Client: The target is an NYN domain-containing protein from Bacteria candidate phyla.

Target sequence: MKPFRKTKNTNIYAFIDSQNLNMGTQKMGWKMDWRRFRQMLRDKYGVTKAYMFIGHMPEYEDLYNYMHELGFLVVLKPTLETAKQKDPKEAGSKDQPGPAPKGNVDADLVLWVMKEMPNYQKAIVVSGDGDFYGLYEHLVERGKLLHIMAPNWQYSSLLKPFDKYIVRLDQMRRDLAYHDRKNRSKK

Starting nanobody, numbered sequentially along the chain: QVQLQESGGGLVQAGDSLRLSCAASGRTSGIKIMGWFRQAPGKEREFVAASISGPFYADSVKGRFTISRNNAKNTVYLQMNSLKPEDTAVYYCVAESPYPIDSNFSESTFDYWGQGTQVTVSS

Modelled complex:
């Protein structure tokens, strides 16, 4: 009987809560260089697919295209809250700024982590949010959690049981930050 | 490295119009977003408008201000109509090379700032 060899189809996937990451780095006075972040995921952690979850805003179509060009798989959640409260009597309301900055992407992130589970050996989740506690328990039980990448040290205390999986992105700031102009922000 | 130079400020009467211009120079090929902030005396800087794929406006100026962009000249314009005394401020051109995900357009969204141009609206 010939030994069966599994093809090289198991991969490390990243699932990125983009708003949590963006807010977490800005809170610490720096901005993510998204090109460097994608490269770091590939080069240091062997990530072959990087899903980026973000609320859909039509004014940001160039952003979504740019992220795709960098090698992210952008998952957009339509936001029903964006225009539901608009008064149709206001002129120019269709052009008003201030649509909701994000949809509720937490459910979509969990769905995609679960849906893609046959396709990855390990998952990385990029968020400091404690709302993914049950997801992390499930991934640990299945031997599929590689890391939780928190944007900074102020990640949810609910993540304490997962300390050995935590990677702090603020500790990689020198390699990941986009900056260094005359406008020196709080770092 | 990007440098921003505003022009077009001045003293006008309430109800008048002004057009601000901002030219970007230096390594401009990576600029993804340009916009405007303003700061009234004794107040914090506040967002006015930004141009990405489409325009964003602060509520206080929508319907009166129009942002437009000439990518060939790396220049953004702010057409300010129906000016009010409350619009009196220093207007700063702002730009960002990486796309921000922050939809609120805070001061931290933008790394590049111009020197500012004074707009004074008398009643």
């Amino acid at each position: 009987m010939k030994p069966f060899r599994k093809t090289k189809n198991t991969n490390i996937y990243a699932f990125i809560d983009s708003q949590n990451l963006n807010m977490g780095t800005q809170k610490m006075g720096w901005k993510m260089d998204w090109r460097r972040f994608r490269q770091m995921l590939r080069d240091k952690y062997g990530v072959t697919k990087a899903y980026m979850f973000i609320g859909h805003m039509p004014e940001y179509e160039d952003l979504y295209n740019y992220m795709h060009e960098l090698g992210f798989l952008v998952v957009l959640k339509p936001t029903l809250e964006t225009a539901k409260q608009k008064d149709p009597k206001e002129a120019g309301s269709k052009d008003q700024p201030g649509p909701a900055p994000k949809g509720n992407v937490d459910a979509d992130l969990v769905l995609w982590v679960m849906k893609e589970m046959p396709n990855y050996q390990k998952a990385i989740v990029v968020s400091g949010d404690g709302d993914f506690y049950g997801l992390y328990e499930h991934l640990v039980e299945r031997g599929k959690l590689l890391h939780i990448m928190a944007p900074n040290w102020q990640y949810s205390s609910l993540l304490k049981p997962f300390d050995k999986y935590i990677v702090r992105l603020d500790q990689m700031r020198r390699d990941l930050a986009y900056h260094d102009r005359k406008n020196r922000s709080k770092k | 490295q990007v440098q921003l130079q505003e022009s077009g400020g001045g003293l006008v009467q309430a109800g008048d119009s002004l057009r601000l211009s901002c030219a970007a120079s230096g390594r401009t090929s990576g600029i993804k977003i340009m916009g405007w902030f303003r700061q009234a005396p004794g107040k914090e800087r506040e967002f006015v408008a930004a141009s990405i794929s489409g325009p964003f406006y602060a509520d206080s100026v929508k319907g009166r201000f129009t942002i437009s962009r000439n990518n060939a000249k790396n220049t953004v314009y702010l057409q300010m109509n129906s000016l009010k005394p409350e619009d009196t401020a220093v207007y700063y051109c702002v730009a960002e090379s990486p796309y921000p995900i922050d939809s609120n357009f805070s001061e931290s969204t933008f790394d590049y700032w111009g020197q500012g141009t004074q707009v004074t609206v008398s009643s």

Consultant: All structures and effects on binding discussed here are computed, and none is measured.

Client: What does Y57→W/F105→L/D111→N do to the nanobody?

Consultant: Y57 is in CDR2 and the other two are in CDR3. The starting design has no reliable placement on the target, so their contacts are unknown. This design is predicted to bind worse. It cannot be placed either, which leaves the decline unexplained.

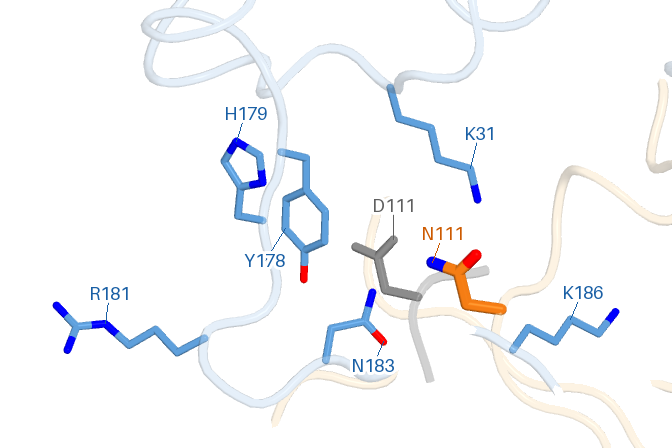
D111→N is shown near target K31, Y178 and R181, with the old side chain gray, the new one orange and target residues blue. The close-ups each come from a single predicted structure, whose polar contacts are dashed; a bond that most other predictions lack is treated as absent in the text.

Client: And F56→Y/Y112→M, on the same starting sequence?

Consultant: These add a hydroxyl in CDR2 and replace a CDR3 ring with a flexible chain, again at positions with no known partners. Predicted affinity decreases. The binding mode remains uncertain, so contacts offer no reason, and the starting design stays the parent.

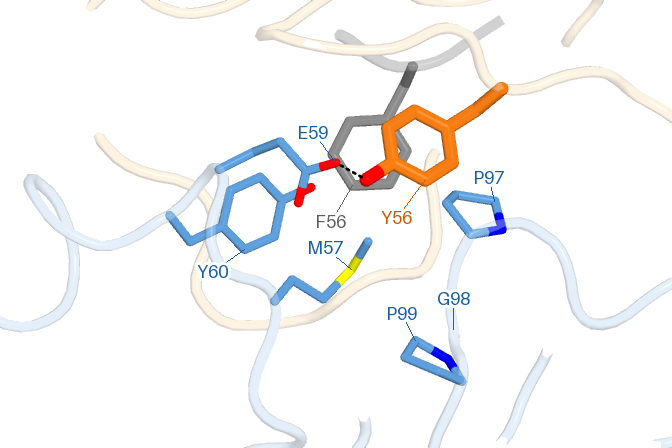
F56→Y is shown with target M57, E59 and Y60.

Client: What about Y57→G/Y99→F/S103→R?

Consultant: CDR2 loses a side chain, while CDR3 loses a hydroxyl and gains a positive charge. None of the old residues has assignable contacts. The modelled interface improves, and this becomes the parent.

A defined complex now appears. F99 rests on target L63, while R103 lies against target M57 and forms salt bridges with E59 and E81. G57 makes no consistent contact. Charge pairing may help settle the nanobody, although the three mutations share the credit.

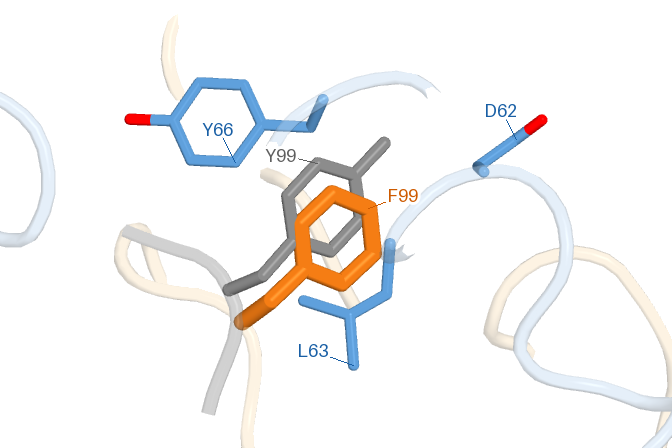
Y99→F is shown with target D62, L63 and Y66.

Client: How does S53→V/I101→L/D111→E fare?

Consultant: S53 in CDR2 hydrogen-bonds to the target backbone at E59, E61 and D62. In CDR3, I101 nestles against target S18, N22, W34 and I54, and D111 pairs with target K31. The design is expected to reduce affinity sharply, and the defined complex is lost. Valine lacks serine's hydroxyl, leucine branches differently and glutamate reaches farther, so any of them could spoil the fit.

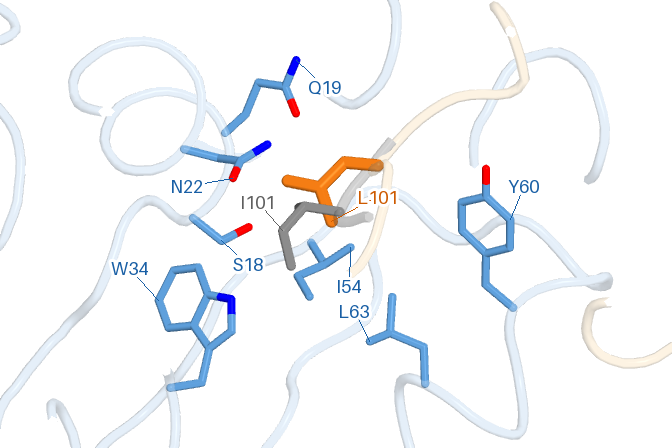
I101→L is shown among target S18, N22, W34 and I54.

Client: What happens with I101→Q alone?

Consultant: This puts a polar amide in place of the isoleucine lying against target W34, I54, S18 and N22. By the model, the nanobody is much less likely to bind. No dependable arrangement remains. As the only mutation, it suggests that this partly hydrophobic site needs a nonpolar side chain.

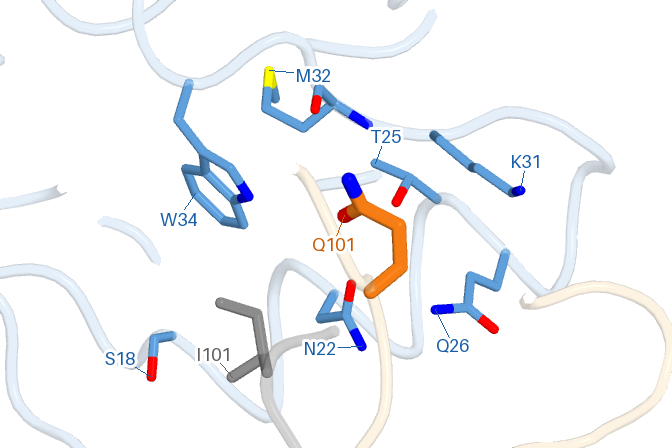
I101→Q, laid onto the parent's position, is shown with target S18, N22 and W34.

Client: And F99→Y/D102→F/F105→L, all in CDR3?

Consultant: F99 contacts target L63, and F105 only grazes Y60. D102 hydrogen-bonds to target Q19 and, through its backbone, to Y60. Predicted affinity falls steeply, and the nanobody's placement becomes uncertain. Phenylalanine cannot reproduce the aspartate's side-chain hydrogen bond, a plausible cause that this combination does not isolate.

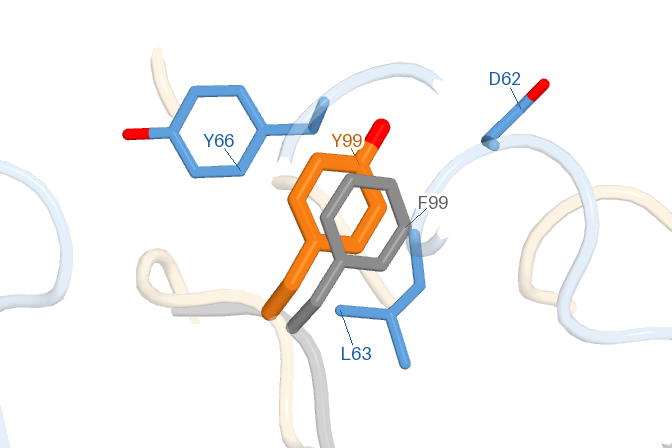
F99→Y is shown beside target D62, L63 and Y66.

Client: What of F99→S/F105→W/T109→S?

Consultant: Besides the rings at target L63 and Y60, this changes CDR3's T109, whose backbone hydrogen-bonds to target K31. The design is predicted to bind far worse, with no trustworthy complex. Serine at 99 probably leaves the hydrophobic L63 uncovered, though the bulkier tryptophan or the lost threonine methyl may also matter.

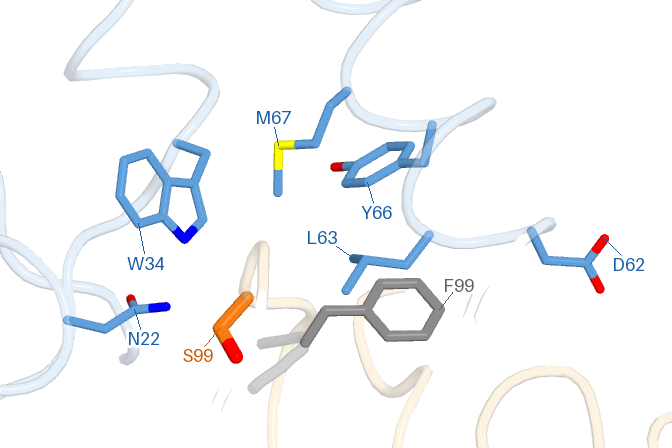
F99→S is shown with target W34, L63 and Y66.

Client: What does Y112→I do by itself?

Consultant: Y112 in CDR3 hydrogen-bonds to target D180. The modelled interface deteriorates, and the nanobody no longer has a clear position. Isoleucine has neither the hydroxyl nor the reach of tyrosine, so losing that bond is a likely reason.

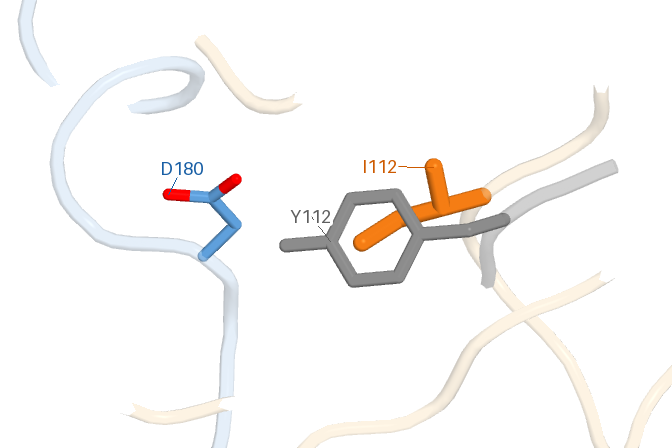
Y112→I is shown with target D180.

Client: How about P55→L/F56→W/F105→W?

Consultant: In CDR2, P55 brushes target E59 and F56 leans on it, while F105 lies at the edge of target Y60. A large drop in affinity is predicted, and no reliable complex forms. All three replacements are bigger, and removing proline loosens the backbone, so crowding or a changed loop shape could be responsible.

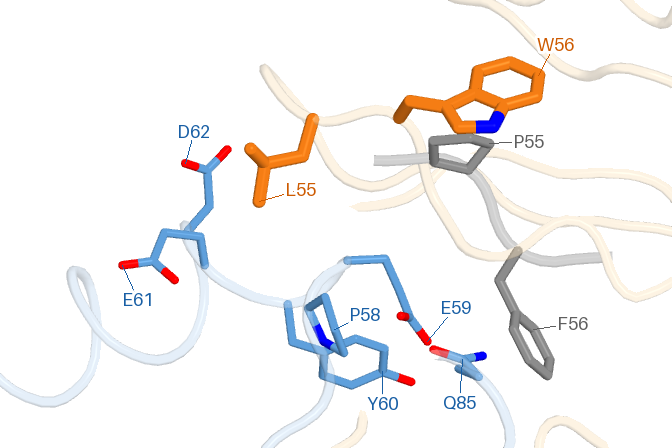
P55→L/F56→W, laid onto the parent's position, is shown with target P58, E59 and Y60.

Client: And E96→D/F99→Y?

Consultant: E96 in CDR3 lies along target K31 and forms a salt bridge with it, while F99 touches L63. This pair is expected to enhance affinity, and it becomes the parent.

The shorter D96 keeps the salt bridge, and the restored Y99 spreads across target D62, L63 and Y66. Binder K32 loses its contact with target Y66, and binder S108 its backbone bond to K31. Broader coverage of the target helix may outweigh those losses. The result also suggests that tyrosine was not the main problem when it accompanied D102→F/F105→L.

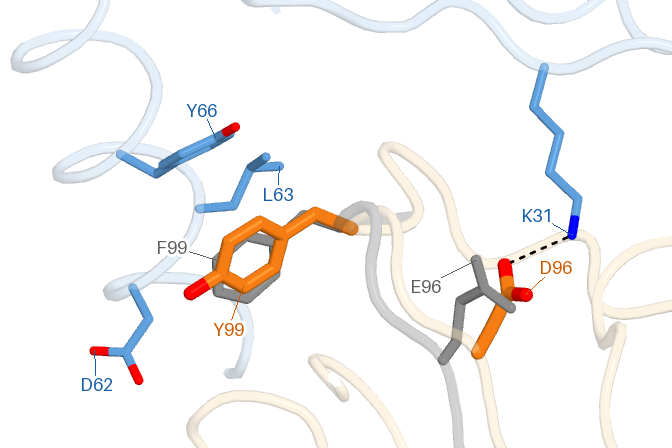
E96→D/F99→Y is shown with target K31, D62, L63 and Y66.

Client: What follows from F56→E?

Consultant: The F56 ring rests against target E59. With glutamate there, the design is much less likely to bind, by the model. E56 finds no lasting partner, binder I52 loses contact with E59, and S53 loses its backbone pairing with E59 and its contact with Y60. Removing the ring and adding a negative charge near an acidic loop probably loosens this stretch of CDR2.

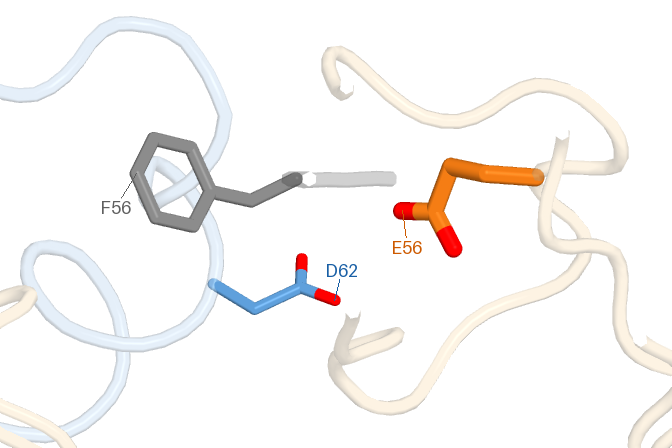
F56→E is shown with target D62, with the parent laid onto the new design's position.

Client: What about I52→R/D96→Q/D111→P/Y112→R?

Consultant: I52 in CDR2 sits against target E59 and Y60. D96 and D111 both pair with target K31, and Y112 bonds to D180. The modelled interface deteriorates badly, leaving no credible placement. Removing both acidic partners of K31 is a likely contributor, but four simultaneous mutations prevent a firm assignment.

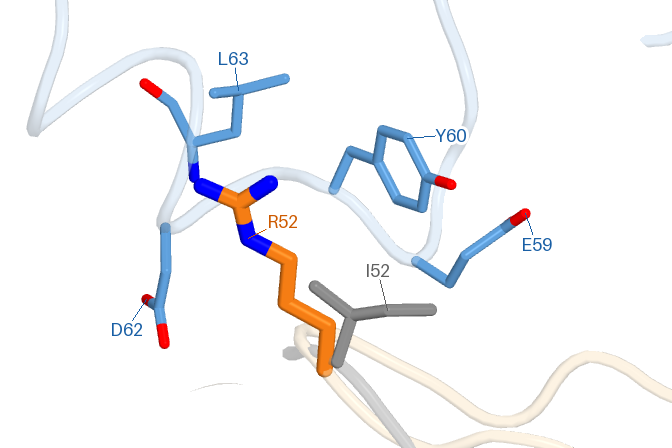
I52→R, laid onto the parent's position, is shown with target E59, Y60, D62 and L63.

Client: And P98→V?

Consultant: P98 in CDR3 lies against target Y178. Predicted affinity increases greatly, making this the parent. V98 keeps Y178 and also reaches target K31, although binder S53 loses contact with Y60. The branched side chain probably fills the space between the aromatic ring and the lysine's hydrocarbon stem. Freeing the backbone from proline's constraint may help too.

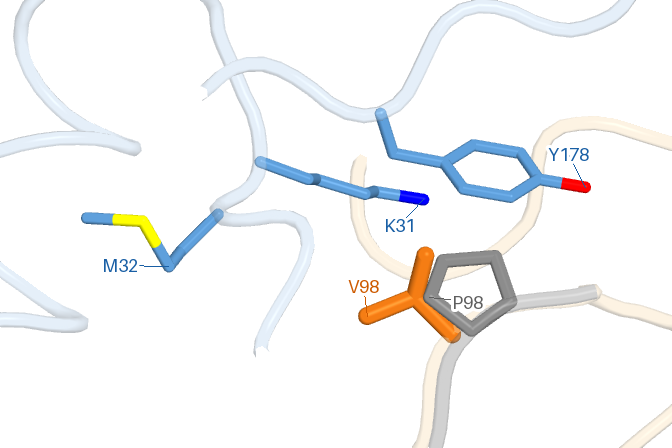
P98→V is shown with target K31, M32 and Y178.

Client: How does G54→L/G57→Y/D102→E/F105→L compare?

Consultant: G54 in CDR2 makes a backbone hydrogen bond with target E59, and G57 has no regular partner. D102 bonds to target Q19 and Y60, while F105 skims Y60. The design is predicted to bind better, and all four mutations carry forward.

L54 keeps the backbone bond and adds side-chain contact with E59. The longer E102 lies against target Q19 and M23, hydrogen-bonds to N22 and retains its backbone bond to Y60. Y57 and L105 still touch little or nothing. Elsewhere, F56 gains Y60, S53 loses one bond to E59, I101 loses a contact with L63, and binder R27 approaches the like-charged target R181. The added contacts at 54 and 102 are plausible sources of the gain, though neither is isolated.

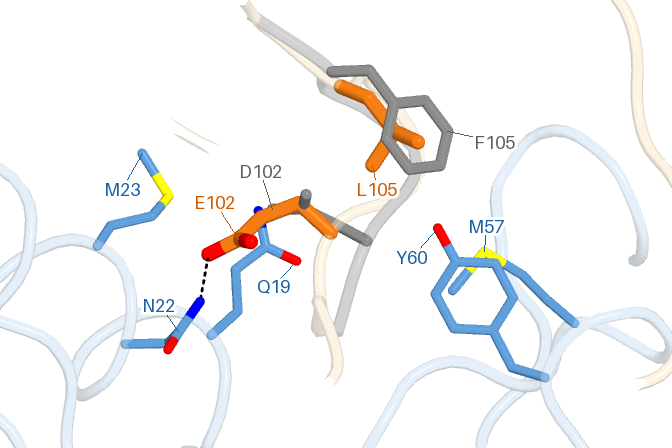
D102→E/F105→L is shown with target Q19, N22, M23 and Y60.

Client: What does F56→L/Y99→V do?

Consultant: F56 now covers target E59 and Y60, and Y99 spans D62, L63 and Y66. These mutations are expected to reduce affinity substantially. L56 retains only E59, V99 loses D62, and E102 slips off target M23. Both replacements are hydrophobic, but they apparently cover too little of the surface that the rings occupied.

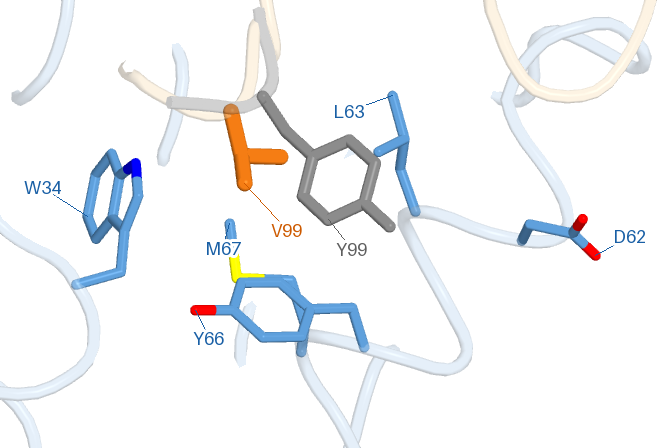
Y99→V is shown with target D62, L63 and Y66.

Client: And S97→R/Y99→L/D111→Y?

Consultant: S97 in CDR3 touches target Y178, Y99 lies on the helix around L63, and D111 pairs with K31. The design is predicted to bind much worse.

The nanobody shifts. R97 still meets Y178, but L99 loses Y66, and Y111 contacts target H179 and R184 instead of K31. CDR2 gains contacts with target M57 and P58 while losing L54's backbone bond to E59. The new contacts seem a poor exchange for the salt bridge and the ring.

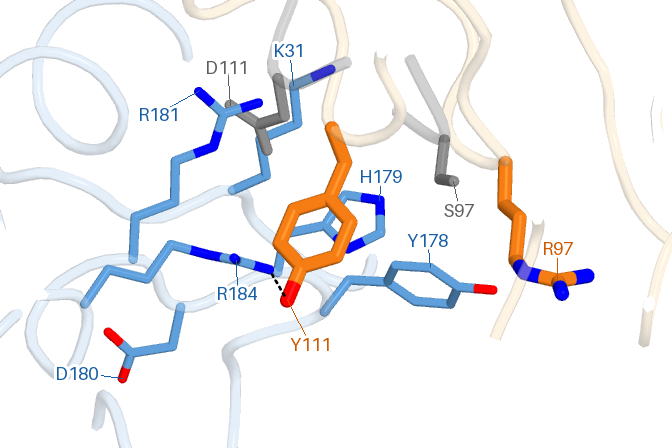
S97→R/D111→Y is shown with target K31, Y178, H179 and R184.

Client: What about L54→P/T109→V?

Consultant: Both old residues make backbone hydrogen bonds, L54 to target E59 and T109 to target K31. Predicted affinity decreases markedly. V109 keeps its bond, whereas P54 touches E59 without bonding to it. S53 also loses its backbone pairing with E59, and new bonds form to target Y60, E61 and D62. Proline lacks an amide hydrogen and restricts the backbone, so it probably disrupts the pairing, although valine may contribute.

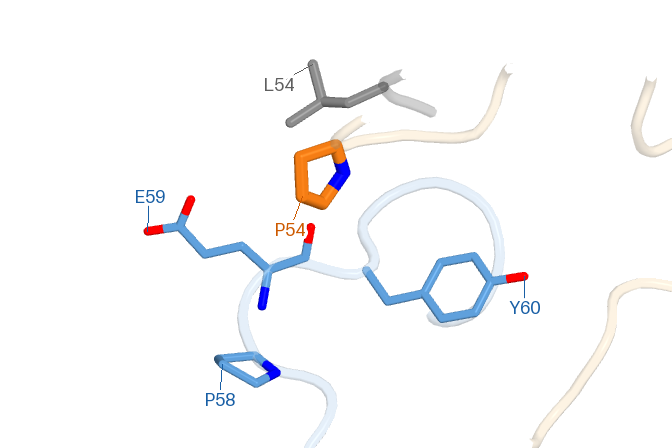
L54→P is shown with target P58, E59 and Y60.

Client: Which design is best overall?

Consultant: It is the parent produced by G54→L/G57→Y/D102→E/F105→L. Relative to the start it carries G54→L/E96→D/P98→V/D102→E/S103→R/F105→L, with both Y57 and Y99 restored. It is predicted to bind far better, with a confidently modelled interface.

Final sequence: QVQLQESGGGLVQAGDSLRLSCAASGRTSGIKIMGWFRQAPGKEREFVAASISLPFYADSVKGRFTISRNNAKNTVYLQMNSLKPEDTAVYYCVADSVYPIERNLSESTFDYWGQGTQVTVSS

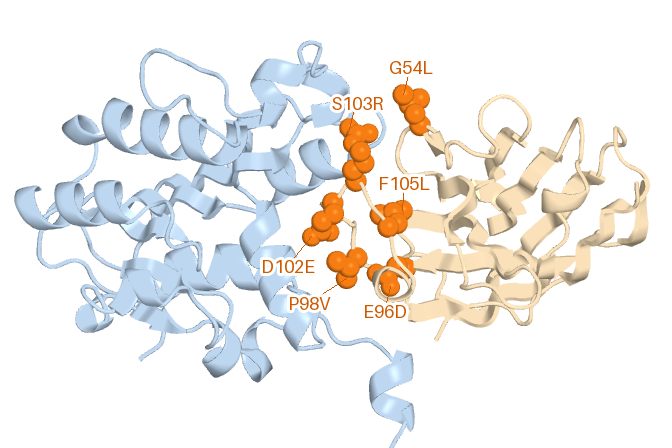
The whole final complex is shown with the target pale blue, the nanobody pale orange and side chains that differ from the start as orange spheres.

Client: So what does this target want from a binder?

Consultant: The predictions favor a CDR3 that combines hydrophobic fit with specific polar partners. Single mutations support valine at 98 between target K31 and Y178, nonpolar isoleucine at 101 against W34, and tyrosine at 112 bonding to D180. Combined mutations point less firmly to an aromatic ring at 99 over L63 and Y66, aspartates at 96 and 111 for K31, and glutamate at 102 beside Q19, N22 and M23. R103 lies on target M57, though its earlier salt bridges do not persist.

In CDR2, they favor S53 and L54 hydrogen-bonding along the target's E59 to D62 stretch, with F56 covering E59 and Y60. They argue against an acid at 56, a polar residue at 101 and loss of the tyrosine at 112. More tentatively, they disfavor proline at 54, smaller replacements for the rings at 56 and 99, and removal of the charges that pair with K31.